Antibody Fv mutants against a bacterial dodecin domain-containing protein

The target was a bacterial dodecin domain-containing protein: MSIAKVIEVIAEGDSLEGAVEAAVRDTGRTVREIKQVYVEGIQALVEDNRVVKYRINAKVTFVVE

The starting antibody Fv, numbered sequentially along each chain, was: VH: QVQLVQSGAEVKKPGASVKVSCKASGYTFDKYLIHWVRQAPGQGLEWMGRILSDNFPIKYAPRLQDRVTMTRDTSTSTVYMELSSLRSEDTAVYYCARQYFFTLESLFKEIYWGQGTTVTVSS VL: DVVMTQSPLSLPVTLGQPASISCKSSQSLVLSEDLTLLNWFQQRPGQSPRRLIYKASSRDSGVPDRFSGSGSGTDFTLKISRVEAEDVGVYYCMQLLNLPWTFGQGTRLEIK

Backbone model:
Amino acid sequence: MSIAKVIEVIAEGDSLEGAVEAAVRDTGRTVREIKQVYVEGIQALVEDNRVVKYRINAKVTFVVE
Amino acid sequence: QVQLVQSGAEVKKPGASVKVSCKASGYTFDKYLIHWVRQAPGQGLEWMGRILSDNFPIKYAPRLQDRVTMTRDTSTSTVYMELSSLRSEDTAVYYCARQYFFTLESLFKEIYWGQGTTVTVSS
Amino acid sequence: DVVMTQSPLSLPVTLGQPASISCKSSQSLVLSEDLTLLNWFQQRPGQSPRRLIYKASSRDSGVPDRFSGSGSGTDFTLKISRVEAEDVGVYYCMQLLNLPWTFGQGTRLEIK
């Protein structure tokens, strides 16, 4: 029987897509069968009126057997 | 070396509010969470909530969410916990604890605790 | 909320003898083979809590090897192979699976 679990992580990237991929990649080092990422919050860090980094608070869903 | 220094002891009357500060000393670029945990006299530990930054969702213990507010002053590396509508059962030592948290693997990195702040609520 | 239950709540031990503390969770704390979301803390008299064990069985930095953690699923044990005077205090298990994070009631270890 497989069970879906949800964990909350914080990840960063040079783009929003990169931050989401970082959440998946970093979580995937420990768990398998990641199914989805729900992004709860986004912070864009700004320097010289340009966005330089994204930080996300995300819920990662994966399956445990 | 990282240290968390909390504000001094407080004596409050029922119905008042208390605001406890927690200042991280030392220079750090690391991302970290500040948790608040309290301990009533002779009792166990109760998690109250956590904050990363004012712009991200703050998580509060459901039992306290109507009365607790956490804020952060990034320029001074200081986090505040404010508890309103105080009751005698809020008499406790209040701890802040710093935890590095960006990935599942980093959840268990080193944790630093403040020295505790005694809050006494009495008539 | 995940309920954490410790036993015993009071543990008098003769100096030099082993001690064992049990902790049960209302839900499985295992996320993968190498990841169990269970910590053990020690609180010496008058001090802030100190983490001893993370991931159910991993000793934190500076923790003597007489401390060991074991267990899986919902049943966990902290063992002290040979109790020393400095081990007096209260021991808590804590789950990190779901918010709010919750602690066991604590086990007070005393030298008799």

All structures and changes in binding described here were computed predictions, and none was measured experimentally.

The first mutant, light-chain Val30Asp in CDR-L1, left predicted affinity about the same. The valine had no consistent contact with the target, while the aspartate made a backbone hydrogen bond to target Lys5. That bond brought no clear benefit, and the starting design remained the baseline.

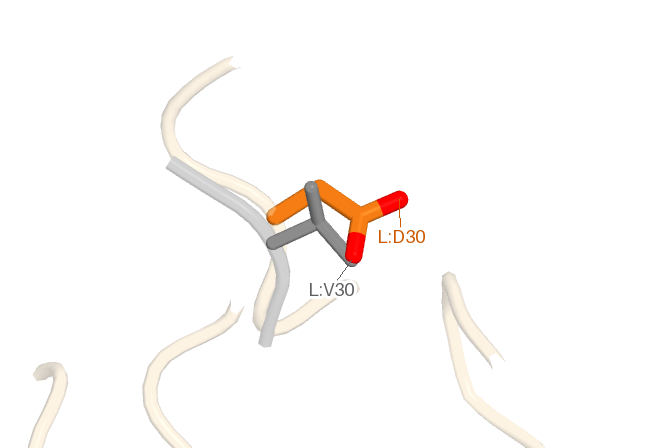
Light-chain Val30Asp is shown with the old side chain gray and the new one orange; target residues, blue in other close-ups, are too distant to be drawn. These views use one predicted model apiece and draw its polar contacts as dashes; the text follows the consensus of the predictions, so the two can differ.

Light-chain Leu35Asp, in the same loop, also made little difference to predicted affinity. The aspartate lay against target Thr30, as the leucine had, and light-chain Leu31 gained contacts with target Thr30 and Val31. The mutation was not added to the baseline.

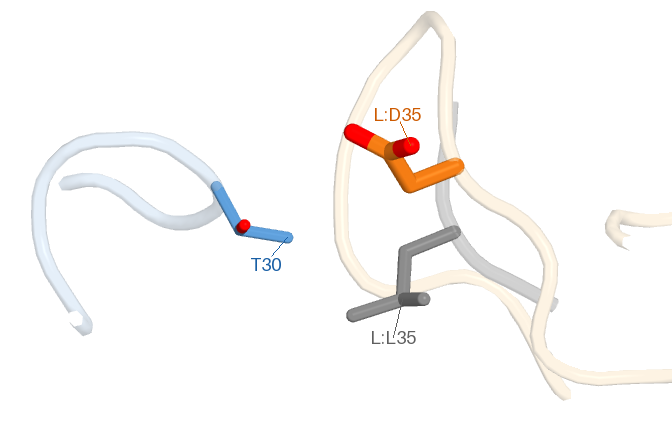
Light-chain Leu35Asp is shown beside target Thr30.

With heavy-chain Arg50Phe in CDR-H2, predicted affinity held steady. The arginine's salt bridge to target Glu8 disappeared and the phenylalanine found no lasting partner. Heavy-chain Pro57 came to rest against target Ile10, however, which may have offset the loss.

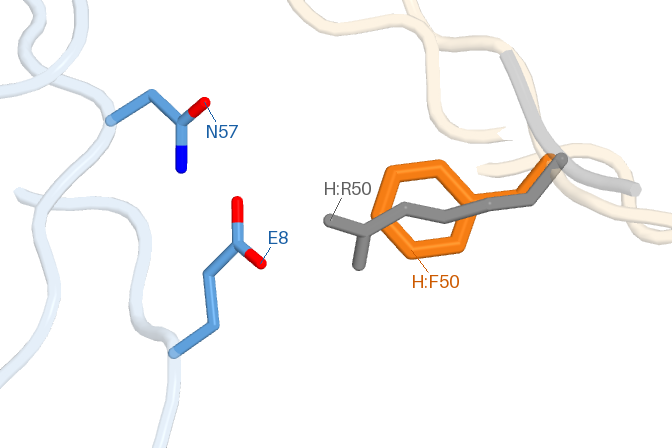
Heavy-chain Arg50Phe is shown with target Glu8 and Asn57.

Heavy-chain Phe101Tyr in CDR-H3 gave about the same predicted affinity as the baseline. The ring stayed against target Ile10, and the tyrosine added a hydrogen bond to target Arg55. Polar groups give up water to form such bonds, which could explain the lack of a net gain.

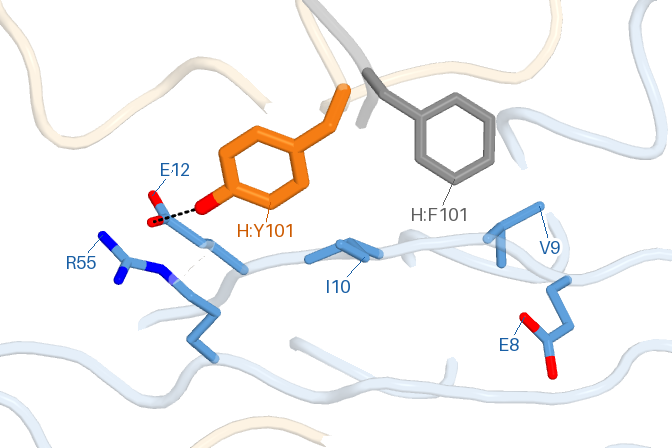
Heavy-chain Phe101Tyr is shown with target Glu8, Val9, Ile10, Glu12 and Arg55.

Light-chain Ser32Val in CDR-L1 hardly moved predicted affinity. It exchanged a hydrogen bond to the backbone of target Thr30 for nonpolar contacts with target Val31 and Phe62, while light-chain Val30 and Leu31 gained backbone hydrogen bonds to target Lys5. The two arrangements seemed about equally acceptable.

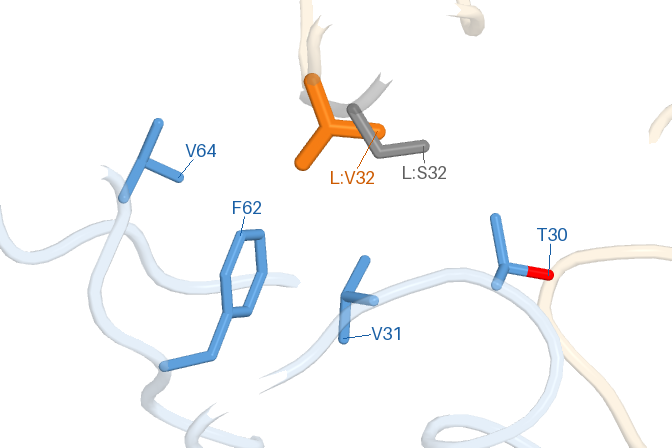
Light-chain Ser32Val is shown among target Thr30, Val31, Phe62 and Val64.

With heavy-chain Pro57Gly in CDR-H2, predicted affinity rose. The proline had only grazed target Asn57, and the glycine made similarly light contact with target Ile10 and Asn57. The clearer changes lay elsewhere: heavy-chain Asp30 gained a backbone hydrogen bond to target Arg55, and heavy-chain Ser53 gained a hydrogen bond to target Gln43. Proline restricts the backbone whereas glycine allows many conformations, so the loop and its neighbours probably settled more comfortably onto the target's strands. This mutant became the baseline.

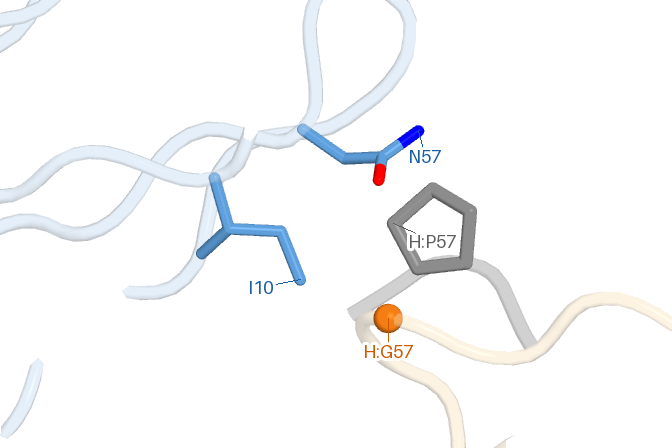
Heavy-chain Pro57Gly is shown near target Ile10 and Asn57, with the old binder superimposed on the new pose.

On that background, heavy-chain Phe101Thr left predicted affinity essentially unchanged. The phenylalanine had been lying against target Ile10 and Glu12, whereas the threonine only brushed Ile10. Losing those contacts at no evident cost suggested that the ring contributed little overall.

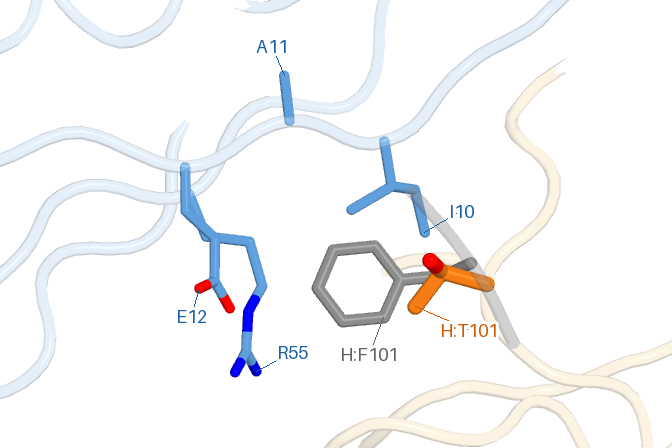
Heavy-chain Phe101Thr is shown with target Ile10, Ala11, Glu12 and Arg55.

Heavy-chain Asp30Gly in CDR-H1 had no appreciable effect on predicted affinity. The aspartate had made both a salt bridge and a backbone hydrogen bond with target Arg55, which the glycine scarcely reached. These interactions appeared dispensable, so that hydrogen bond alone was unlikely to explain the benefit of heavy-chain Pro57Gly.

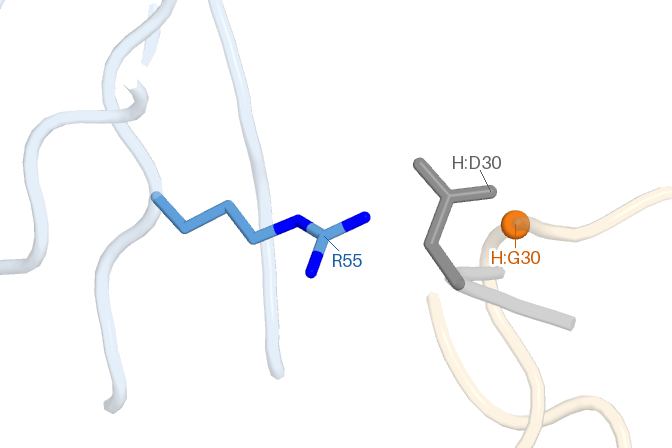
Heavy-chain Asp30Gly is shown beside target Arg55.

Heavy-chain Phe101Ala gave a higher predicted affinity. In place of the ring's contacts with target Ile10 and Glu12, the alanine kept only a glancing contact with Ile10. Its CDR-H3 neighbours did more: heavy-chain Phe102 gained contacts with target Glu12 and Arg55, and heavy-chain Leu104 reached target Val9. Meanwhile, heavy-chain Asp30 lost its backbone hydrogen bond to target Arg55, heavy-chain Phe56 left target Gly41, and heavy-chain Lys59 lost its salt bridge to target Glu40. The methyl group probably left room for the adjacent ring to seat itself, in a way that the aromatic residues and the branched threonine did not. The mutation joined the baseline.

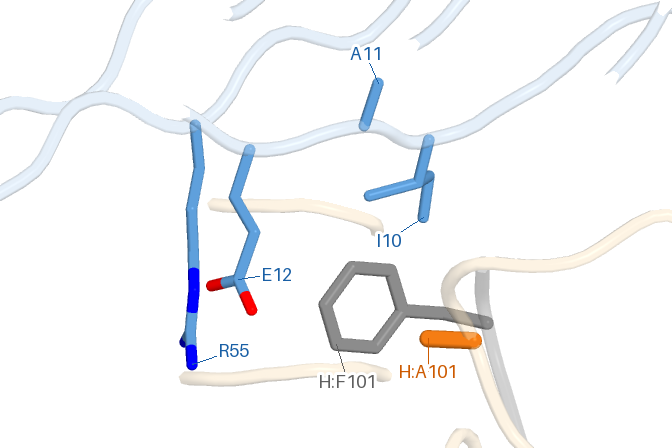
Heavy-chain Phe101Ala is shown with target Ile10, Ala11, Glu12 and Arg55.

With heavy-chain Leu52Gly in CDR-H2, predicted affinity fell sharply. The leucine had rested against target Ile10, but the mutant could not be placed reliably on the target, so its contacts could not be compared. Loss of hydrophobic contact, perhaps together with a looser loop, was a plausible cause.

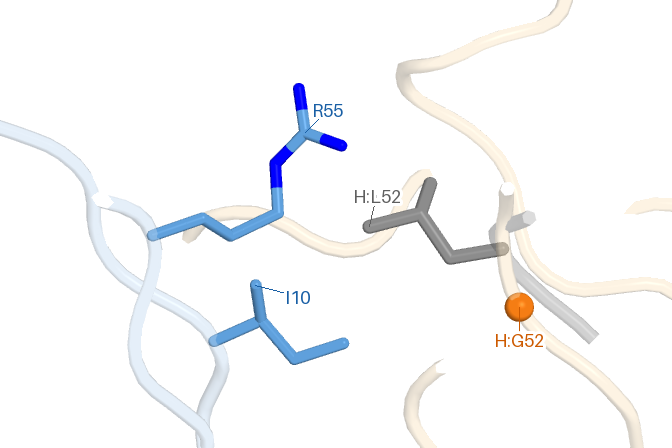
Heavy-chain Leu52Gly is shown with target Ile10 and Arg55.

For heavy-chain Ala101Gly, predicted affinity was lower than the baseline's. The alanine's faint contact with target Ile10 vanished, heavy-chain Phe102 parted from target Arg55, and heavy-chain Leu104 lost both its contact with target Val9 and its backbone hydrogen bond to target Asp26. Gains elsewhere, including the salt bridge from heavy-chain Lys59 to target Glu40, did not compensate. Glycine may have made CDR-H3 too flexible, whereas alanine made room and still held the loop in shape.

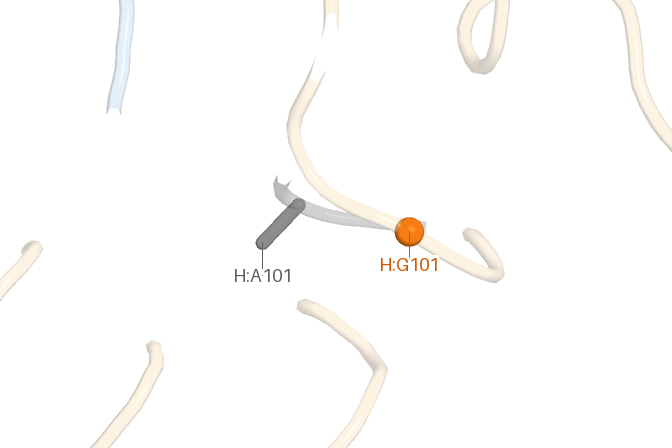
Heavy-chain Ala101Gly is shown with no target residue near enough to be drawn.

Heavy-chain Phe102His, one position along CDR-H3, gave a much lower predicted affinity. The phenylalanine had spanned target Ile10, Ala11, Glu12 and Arg55, and of these the histidine kept only Ile10 and Glu12. Among other shifts, heavy-chain Leu104 lost target Val9. A smaller, more polar ring was probably a poor match for a surface built from nonpolar residues and the hydrocarbon stems of charged ones.

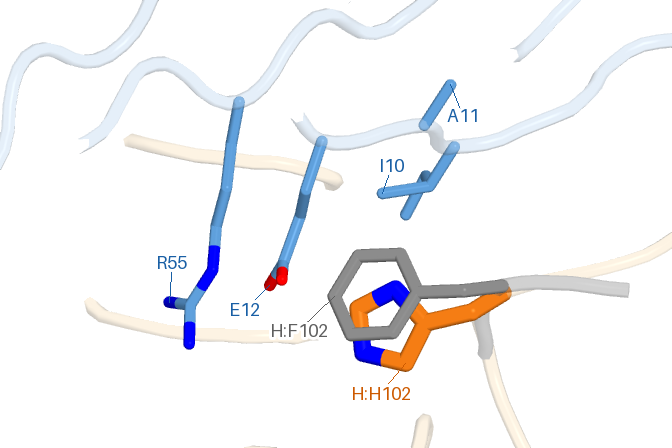
Heavy-chain Phe102His is shown with target Ile10, Ala11, Glu12 and Arg55.

In the heavy-chain Arg50Gln mutant, predicted affinity fell. The neutral glutamine gave up the salt bridge to target Glu8 and made no stable contact of its own, and other binder residues lost contacts with target Lys5, Val9 and Thr30. Phenylalanine had removed the same bridge without penalty in the starting design, so the cost of losing the arginine apparently depended on the replacement, the background or both.

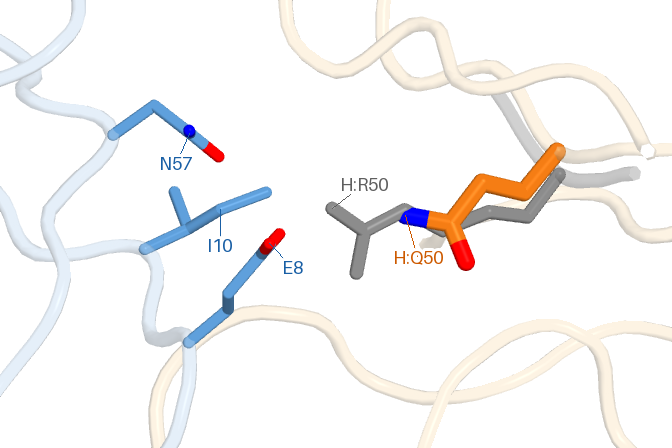
Heavy-chain Arg50Gln is shown with target Glu8, Ile10 and Asn57.

Light-chain Leu35Asp was tried again, now on the heavy-chain Pro57Gly/Phe101Ala baseline, and predicted affinity rose. Both side chains lay against target Thr30, and the only new feature was that heavy-chain Lys59 approached the like-charged target Lys59. The contacts therefore did not explain the gain. Although the same mutation had been neutral in the starting design, here it entered the baseline.

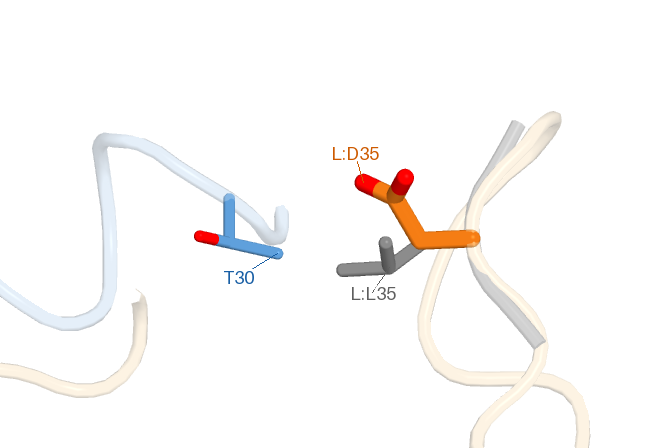
Light-chain Leu35Asp is shown next to target Thr30.

With heavy-chain Phe102Glu, predicted affinity fell steeply. The ring's contacts with target Ile10, Ala11, Glu12 and Arg55 were gone, and a carboxylate now sat near that of Glu12. Heavy-chain Leu104 also lost its backbone hydrogen bond to target Asp26, and heavy-chain Phe108 came away from target Thr30. Charge repulsion likely compounded the loss of nonpolar contact.

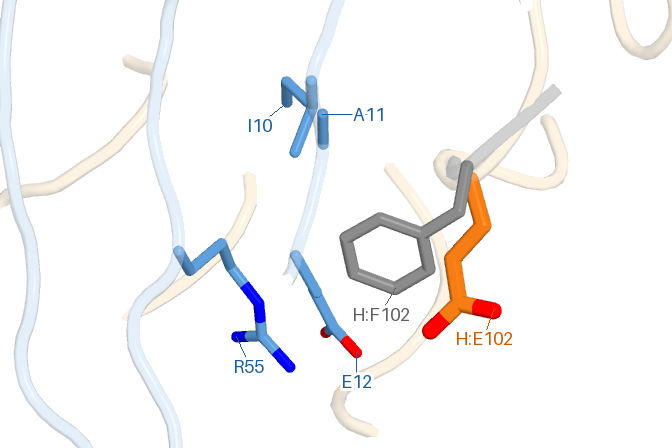
Heavy-chain Phe102Glu is shown among target Ile10, Ala11, Glu12 and Arg55.

Heavy-chain Phe102Leu also gave a lower predicted affinity, though the penalty was less severe. The leucine retained target Ile10, Ala11 and Glu12 but missed Arg55, and light-chain Ser28 lost a hydrogen bond to target Lys5. Taken with histidine and glutamate, this suggested that hydrophobicity supplied much of what the position needed, and that phenylalanine's broad face added the reach to the arginine.

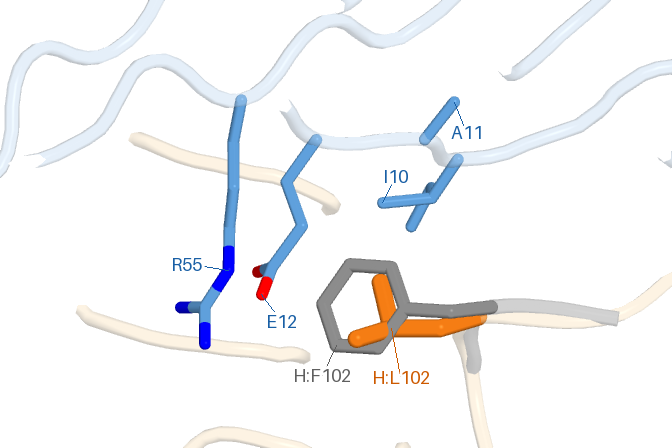
Heavy-chain Phe102Leu is shown alongside target Ile10, Ala11, Glu12 and Arg55.

Light-chain Ser28Asp in CDR-L1 left predicted affinity level with the baseline. The serine had hydrogen-bonded to target Lys5 through both backbone and side chain. The aspartate kept the backbone bond, lay against the lysine and formed a salt bridge with it, apparently trading one polar interaction for another of similar worth.

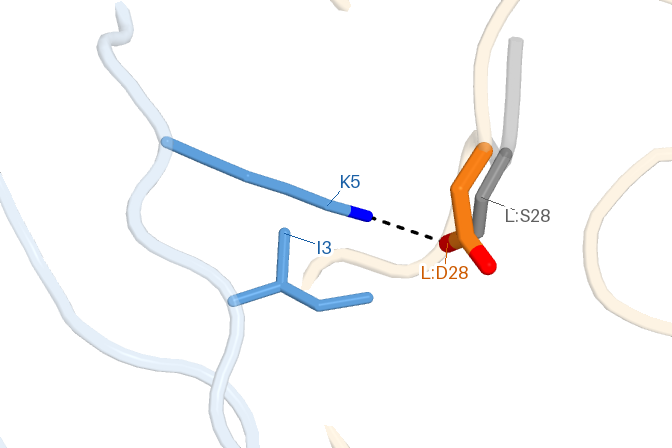
Light-chain Ser28Asp is shown with target Ile3 and Lys5.

Heavy-chain Thr103Arg in CDR-H3 produced no clear change in predicted affinity. The threonine had sat against Asp26 in the target's helix, while the arginine only skimmed target Asp26 and Arg29 and formed no salt bridge. Target Thr30 lost contact with heavy-chain Phe108 but gained a closer fit with light-chain Ser32. The threonine stayed.

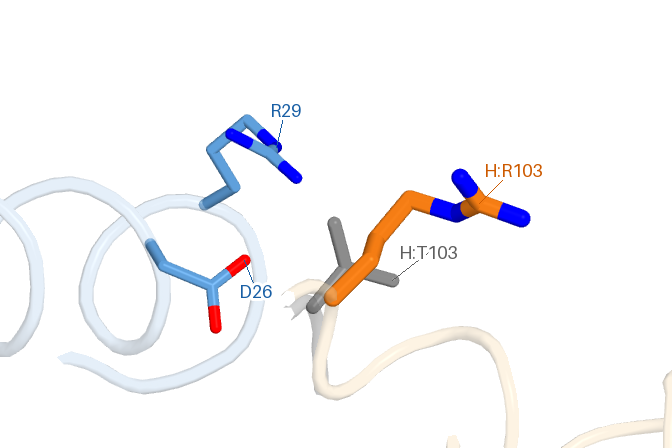
Heavy-chain Thr103Arg is shown with target Asp26 and Arg29.

The best design combined heavy-chain Pro57Gly/Phe101Ala with light-chain Leu35Asp. Its predicted affinity was much higher than that of the starting design, and its interface was modelled with moderate confidence. Its sequence was: VH: QVQLVQSGAEVKKPGASVKVSCKASGYTFDKYLIHWVRQAPGQGLEWMGRILSDNFGIKYAPRLQDRVTMTRDTSTSTVYMELSSLRSEDTAVYYCARQYAFTLESLFKEIYWGQGTTVTVSS VL: DVVMTQSPLSLPVTLGQPASISCKSSQSLVLSEDDTLLNWFQQRPGQSPRRLIYKASSRDSGVPDRFSGSGSGTDFTLKISRVEAEDVGVYYCMQLLNLPWTFGQGTRLEIK

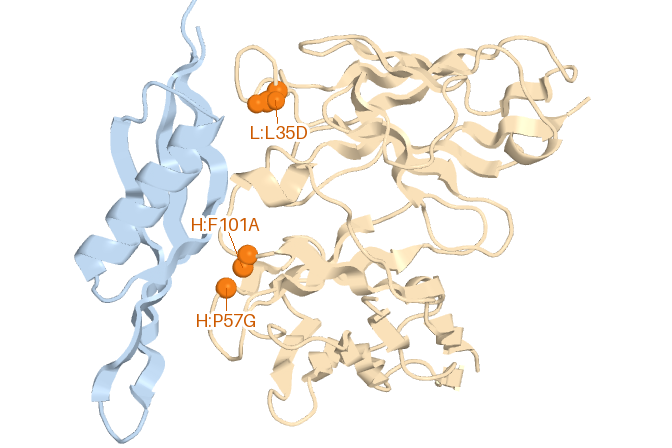
The whole final complex is shown with the target pale blue, the binder pale orange and the side chains that differ from the start as orange spheres.

Overall, the predictions favored a binder that covered the target's strand surface around Ile10 with hydrophobic side chains, above all phenylalanine at heavy-chain 102 and leucine at heavy-chain 52. They favored small residues nearby, alanine at heavy-chain 101 and glycine at heavy-chain 57, probably to let the loops settle. With those in place, arginine was preferred to glutamine at heavy-chain 50, opposite target Glu8, and aspartate to leucine at light-chain 35. The modelled interface also included heavy-chain Phe56 across target residues 41–43 and 55–57, heavy-chain Leu104 against target Ile7, Thr27 and Thr30, and light-chain Leu31 against target Thr30, Val31 and Phe62, although these binder positions were never varied.

Extra polar contacts to target Lys5 or Arg55 did little by themselves for predicted affinity. The changes the predictions argued against were glycine at heavy-chain 52 or 101 and loss of the phenyl ring at heavy-chain 102, especially to a polar or acidic side chain beside target Glu12.